The target was 5-carboxymethyl-2-hydroxymuconate isomerase.

Target sequence: MPHIHLEYSDNIDTLEVKPMLLALNQALLDGQFVQSGNEVKSRAIRQSDFVIGVEGDAQAYLHAKVSLLSGRDEATKCAISSQLLKTLQQNFTAPQDLTVQICVEIIEMPKSSYSKLVLKA

Starting minibinder sequence: NHREYLRELRQLLRIAEQLLRQAHRGGTAPQTVYQLQAQQDHLQLRIEEAENSGRGPTAAQAQDNRRVAQQLRELLRLIRAAARENRRRRGHHQ

This is the structural model for those sequences.
């Protein structure tokens, strides 16, 4: 049950957020990392208070945190992070005069303490 | 038939775990490992759902179990093919 948290600096004004979140979900399905796209939930936060480096040059960032249930091996987690990095790059146009750093982080959630319920009428 | 449903799900999960161990030994394609790990997640959550509901399967859930069984059989064929290919390559170097 992957959860994706995309955080981005607010000097990125060209990001179409919901299309990007859909592309990230779709990338997990296309890579066969999930059984169904309905297993993936993504959201974004626009960050207004940020500092990158110590030089004061014009920079921006995208940071995707991907929370996965435990049990996947290291090679699979690397494949996921690489695929999502590529997805972010391919669905994003950097603003002019900004250097944009794009990072993907894999976070494991213990299976034994993860709970889910689906409500249907 | 709640008890039969849980027994079937747990059996499918054990099969997925066995196949994953075989896949790691045999030089299997990464996509096979990805699919087995995704199937473990799926089955574990289906077991939790069934335990919490106390109900037997809906028709859709019974169909999903058949789909999972079919997928695991196909993944087994891929694992066996990879193992045969690895033995063939080692045999040619002797």
């Amino acid at each position: 049950m992957p959860h994706i948290h995309l955080e981005y600096s607010d000097n990125i004004d060209t990001l179409e957020v919901k299309p990007m979140l859909l592309a990230l979900n779709q990338a997990l399905l296309d890579g066969q990392f999930v059984q169904s796209g309905n297993e993936v939930k993504s959201r974004a936060i626009r960050q207004s208070d940020f500092v990158i480096g110590v030089e004061g040059d014009a920079q921006a960032y995208l940071h995707a945190k991907v929370s996965l249930l435990s049990g996947r091996d290291e090679a699979t987690k690397c494949a996921i992070s690489s695929q999502l990095l590529k997805t972010l790059q391919q669905n994003f146009t950097a603003p002019q005069d900004l250097t944009v750093q794009i990072c993907v982080e894999i976070i494991e959630m213990p299976k034994s303490s993860y709970s889910k319920l689906v409500l249907k009428a | 038939n709640h008890r039969e449903y849980l027994r079937e799900l747990r059996q499918l999960l054990r099969i997925a775990e066995q196949l994953l161990r075989q896949a790691h030994r045999g030089g299997t394609a990464p996509q096979t490992v990805y699919q087995l790990q995704a199937q473990q997640d799926h089955l574990q959550l289906r077991i939790e759902e069934a335990e919490n509901s106390g109900r037997g399967p809906t028709a859709a859930q019974a169909q999903d179990n058949r789909r999972v069984a079919q997928q695991l059989r196909e993944l087994l064929r891929l694992i066996r093919a990879a193992a045969r290919e690895n033995r063939r390559r080692r045999g040619h170097h002797q």

Nothing was measured experimentally; all structures and binding effects are computational predictions.

## Step 1: Q37Y

Binder Q37, on helix 2, lay against target R72 and T76 and hydrogen-bonded to T76 and the D73 backbone. Q37Y was predicted to improve binding, and this variant became the working design. The tyrosine gave up the bond to T76 but kept the backbone bond and spread across target G71, R72, D73 and T76. Its ring probably covered this surface better than glutamine could.

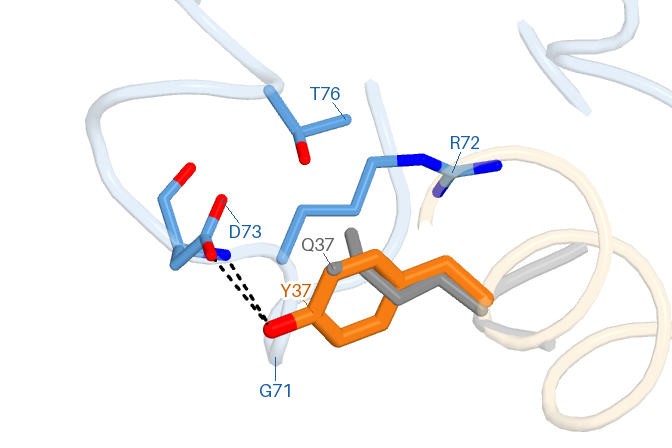
Q37Y beside target G71, R72, D73 and T76, with the old side chain in gray, the new one in orange and target residues in blue. Each close-up shows one of several predicted models, with close polar atoms joined by dashes; the text counts only contacts that most of the models share.

## Step 2: Y37W

Y37W enlarged the ring that rested on target G71, R72, D73 and T76. Computed binding went down sharply, so Y37 stayed. The variant could not be placed reliably on the target, leaving its contacts unknown. Tryptophan may have been too bulky or unable to reproduce the backbone hydrogen bond.

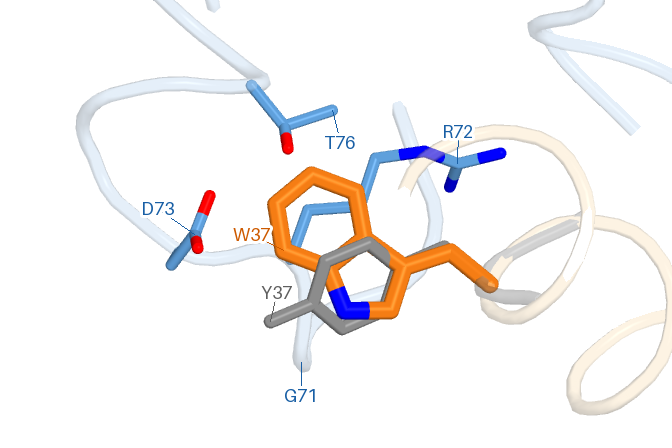
Y37W laid onto the earlier design's pose, near target G71, R72, D73 and T76.

## Step 3: D41F+L45A

This step replaced binder D41, which touched target L69 and formed salt bridges with R72 and K111, and binder L45, which contacted target M1, L69 and Y114. The pair was predicted to weaken binding greatly and was dropped. No dependable pose emerged. Losing the negative charge, adding a bulky ring or shrinking the leucine could each have contributed.

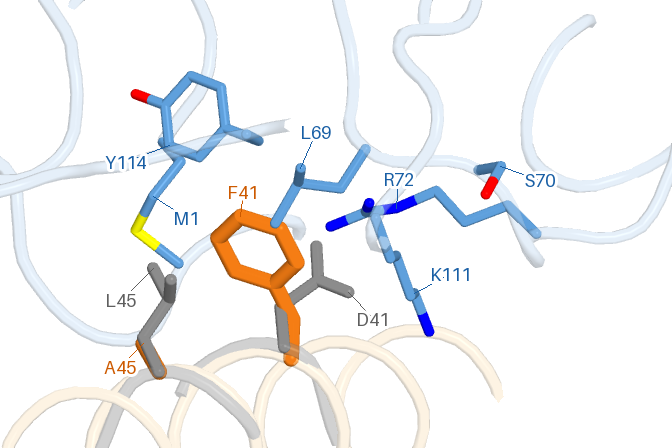
D41F+L45A superimposed on the earlier design's pose, with target M1, L69, R72, K111 and Y114.

## Step 4: Q31S+Q39Y

Before these mutations, binder Q31 only grazed target Q32, while binder Q39 hydrogen-bonded to target Q35. Computed binding stayed about level, and neither mutation was kept. S31 remained peripheral, and Y39 both bonded to and leaned on target Q35. A hydrogen bond from binder H24 to target D73 disappeared, perhaps offsetting the extra packing.

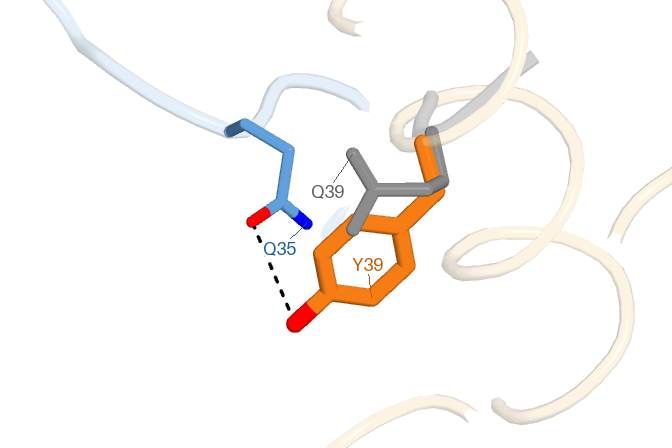
The Q39Y mutation next to target Q35.

## Step 5: E48M

Binder E48 made only faint contact with target Y114. E48M was predicted to strengthen binding and joined the working design. Methionine settled against Y114, and its flexible, nonpolar side chain probably suited the aromatic ring better than a carboxylate did. Meanwhile, binder D41 lost its contact with target L69 and its salt bridge to K111, but gained a hydrogen bond to the M1 backbone.

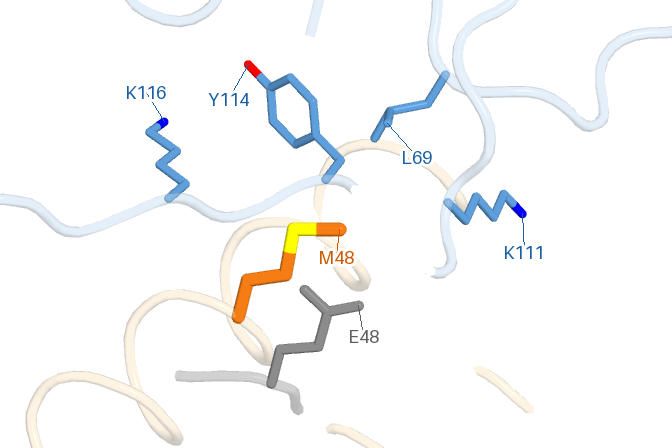
E48M among target L69, K111, Y114 and K116.

## Step 6: Y34A

Y34A removed a binder ring that lay against target F33, T76 and A79. Computed binding went down, and the tyrosine was retained. Alanine reached only F33, suggesting that a large side chain was needed to span the gap between that target loop and the helix carrying T76 and A79.

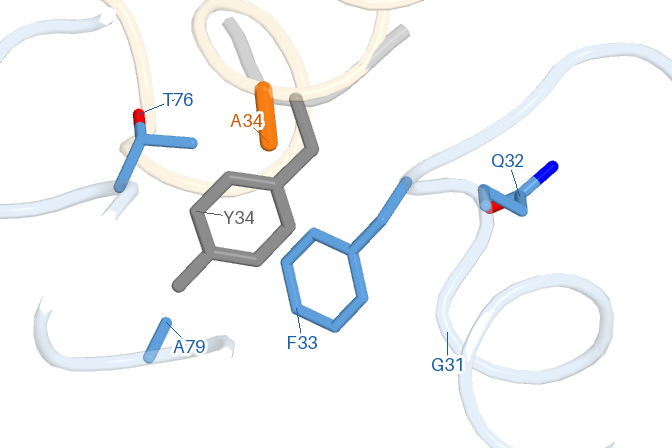
Y34A facing target F33, T76 and A79.

## Step 7: L45M

In the working design, L45 now contacted target M1, E39 and L69. L45M left predicted binding essentially unchanged and was not adopted. Methionine still touched M1 and E39 but traded L69 for target K116, apparently an even exchange between nonpolar side chains of similar size.

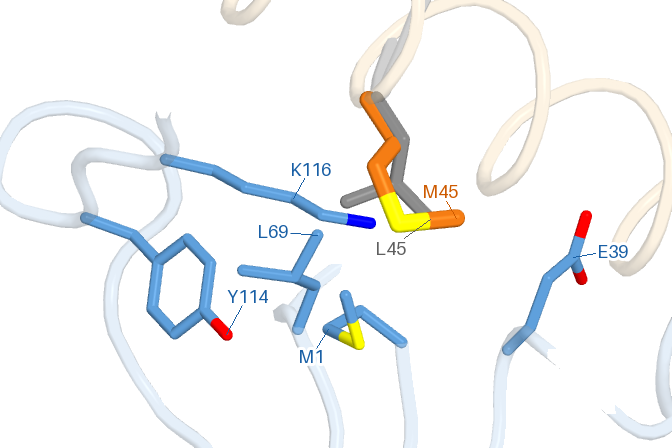
L45M with target M1, E39, L69, Y114 and K116.

## Step 8: Q44M

Q44M replaced a binder glutamine that rested on target K111. The mutation had little effect on computed binding, so Q44 remained. Methionine also rested on K111 alone, which suggested that greater hydrophobicity added little when the side chain found no new partner.

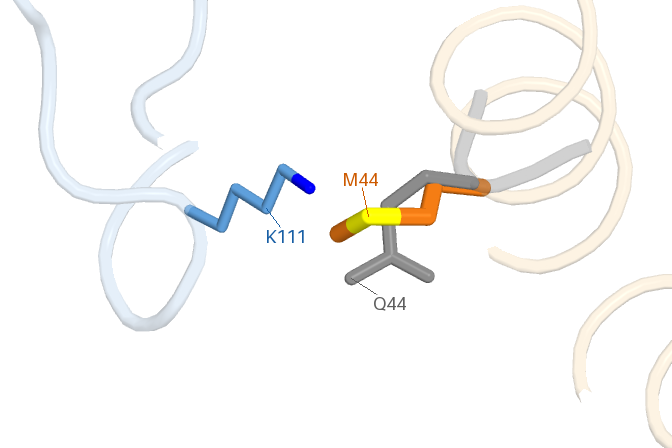
Q44M alongside target K111.

## Step 9: A38V

Binder A38 sat against target F33 and V34, and A38V added two methyl groups there. It was predicted to impair binding severely and was discarded. Valine touched target V34 and Q35, but binder Y34 lost target A79, binder Q35 lost target Q32, and binder Q39 no longer packed against target Q35. The branched side chain probably wedged its neighbors away from the surface.

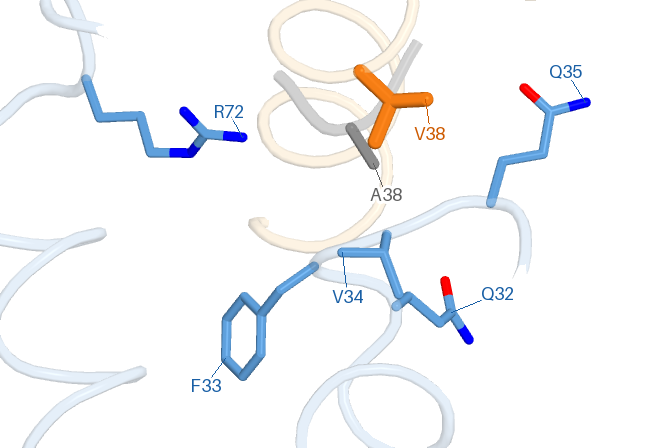
A38V near target Q32, F33, V34, Q35 and R72.

## Step 10: T28A+Q44F

Binder T28, in a loop, had no lasting contact with the target, while binder Q44 touched target K111. With T28A+Q44F, computed binding went up, and both mutations were carried forward. A28 also lacked a steady partner, but F44 reached target L69 as well as K111, and binder D41 regained its L69 contact and K111 salt bridge. The ring plausibly filled space that methionine had missed, although neither mutation was tested alone.

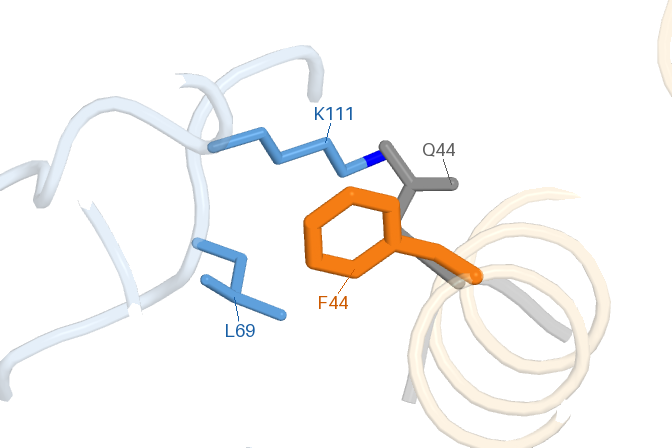
The Q44F mutation beside target L69 and K111.

## Step 11: A38V

A38V was tried in the updated working design, where the alanine contacted only target V34. The mutation was predicted to weaken binding, and A38 stayed. Valine touched target F33, V34 and Q35, yet binder Y34 again lost target A79 and binder Q35 again lost target Q32. Extra contacts at one position seemed to come at the expense of the surrounding fit.

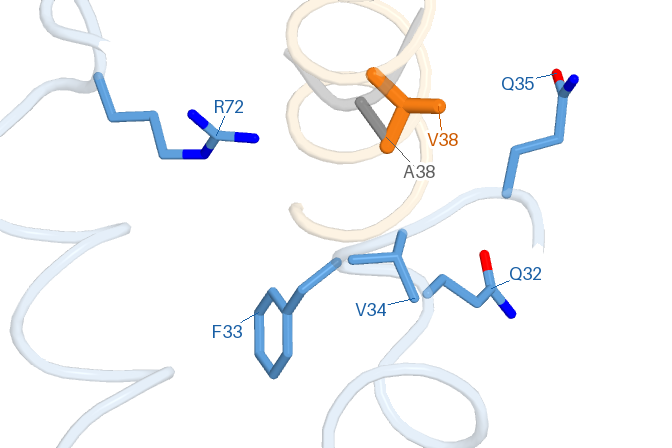
A38V in the updated design, with target Q32, F33, V34, Q35 and R72.

## Step 12: V33L+Y34M

This step changed binder V33, which skimmed target D73 and T76, and binder Y34, which covered target F33, T76 and A79. Computed binding went down steeply, and the pair was rejected. L33 merely brushed D73, M34 held only F33, and binder H24 and Y37 each lost a hydrogen bond to target D73. As with Y34A, losing the ring was a likely cause, though V33L may have added to the damage.

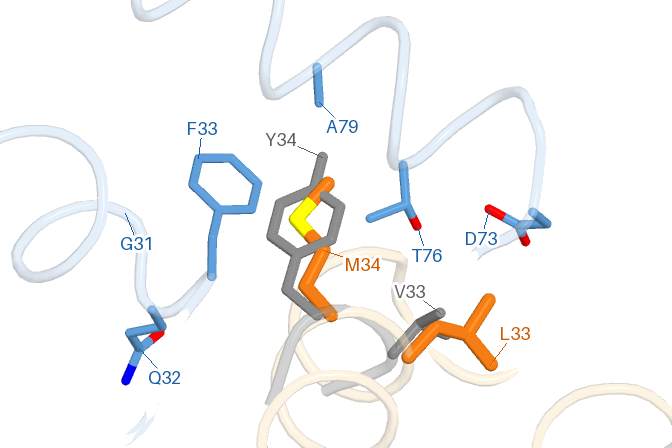
V33L+Y34M opposite target F33, D73, T76 and A79.

## Step 13: Q39I

Binder Q39 both touched and hydrogen-bonded to target Q35. Q39I was predicted to improve binding and entered the working design. Isoleucine kept the packing, lost the bond and gained no partner, so the contacts alone did not explain the result. One possibility was that a compact nonpolar group cost less to remove from water than an amide.

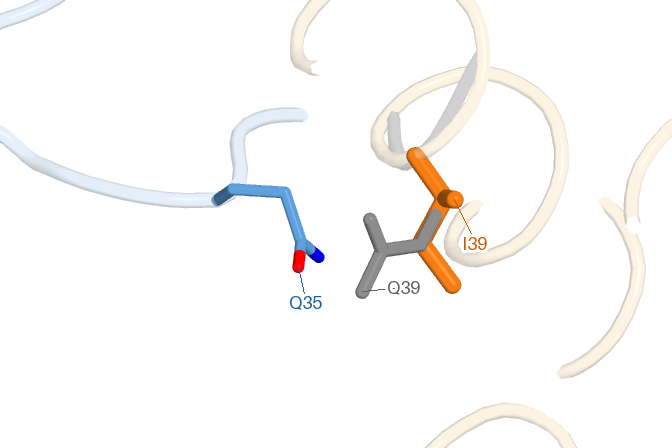
Q39I against target Q35.

## Step 14: A38E+Q40E

Glutamates replaced binder A38, which sat on target V34, and binder Q40, which had no persistent target partner. The pair was predicted to impair binding heavily and was set aside. E38 touched target V34 and hydrogen-bonded to target Q35, while E40 hardly reached target K111. Binder I39 and H42 lost their packing against target Q35, and binder Q35 came off target Q32. This resembled the crowding inferred for A38V, but the added charge at either position could also have mattered.

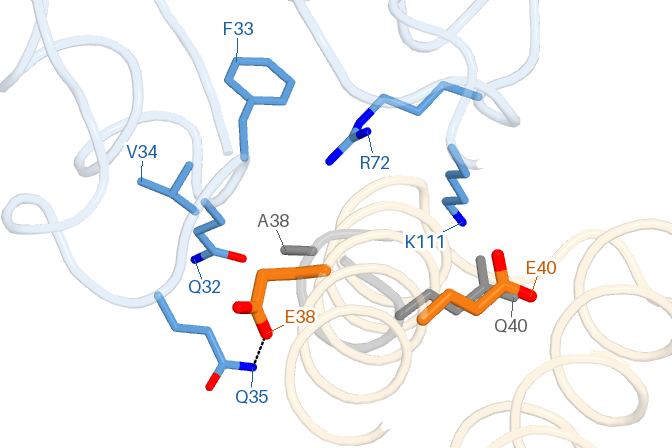
A38E+Q40E with target Q32, V34, Q35 and K111.

## Step 15: Q35G+L45Y

Binder Q35 lay on target Q32, and binder L45 on target M1, L69 and Y114. Computed binding held roughly steady with Q35G+L45Y, so the working design was unchanged. Glycine made only glancing contacts, but binder Q31 now leaned on target Q32, and Y45 met target M1 and K116. Both positions appeared tolerant, unless opposing effects had canceled.

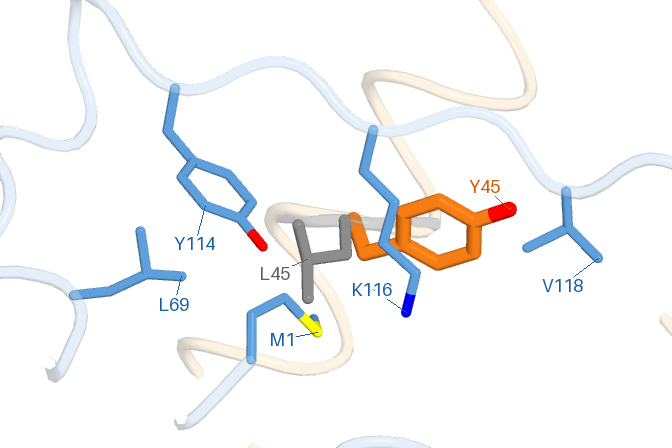
The L45Y mutation among target M1, L69, Y114, K116 and V118.

## Step 16: I39Y

I39Y replaced the binder isoleucine resting against target Q35. Computed binding went down, and I39 was kept. Tyrosine preserved that contact and restored a hydrogen bond to the same residue. Since glutamine and tyrosine both made this bond and both trailed isoleucine, shape or nonpolar character probably mattered more here.

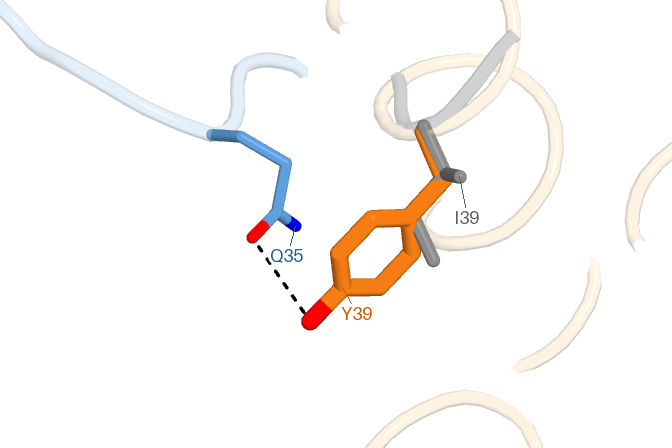
I39Y next to target Q35.

## Step 17: E49D

E49D shortened a binder side chain that only just reached target K116 and V118. Predicted binding was about the same, and the mutation was not taken up. Aspartate made no sustained target contact, consistent with an edge position that had contributed little.

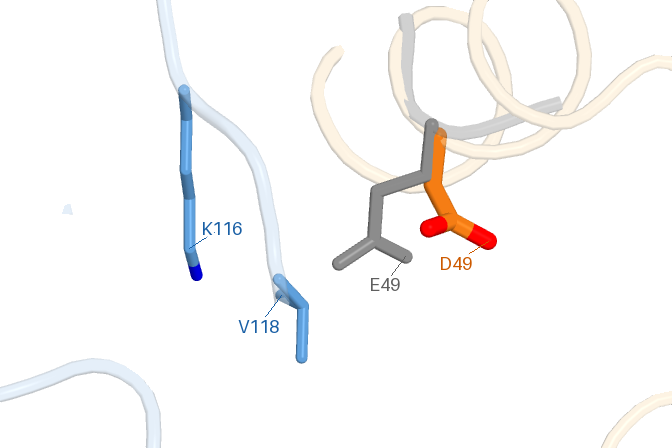
E49D near target K116 and V118.

## The final design

The best design overall came from step 13 and carried T28A+Q37Y+Q39I+Q44F+E48M. It was predicted to bind far better than the starting design, with a confidently modeled interface.

Final sequence: NHREYLRELRQLLRIAEQLLRQAHRGGAAPQTVYQLYAIQDHLFLRIMEAENSGRGPTAAQAQDNRRVAQQLRELLRLIRAAARENRRRRGHHQ

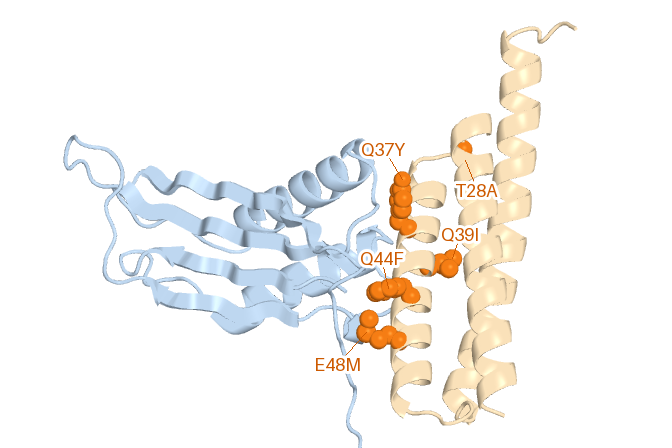
The final complex, with the target in pale blue, the binder in pale orange and the side chains that differ from the start as orange spheres.

## What this target wants from a binder

The predictions favored an interface carried by binder helix 2, with aromatic rings fitted to particular patches. Binder Y34 spanned target F33, T76 and A79, while binder Y37 covered target G71 to D73 and T76 and bonded to the D73 backbone. Binder F44, introduced together with T28A, lay across target L69 and K111.

Among these rings, the models preferred a small alanine at binder position 38, against target V34. Nonpolar side chains were favored at 39, where isoleucine met target Q35, and at 48, where methionine first touched target Y114 and finally rested on S115 and K116. Binder D41 supplied a negative charge to target R72 and K111 and looked worth preserving, although it was never mutated alone. Position 45 accepted other large side chains, and shortening 49 made little difference.

The predictions argued against enlarging binder position 38, removing the ring at 34, placing tryptophan at 37, combining D41F+L45A, or trading I39 for a hydrogen-bonding residue. A new contact alone did not ensure better computed binding, particularly when neighboring residues lost theirs.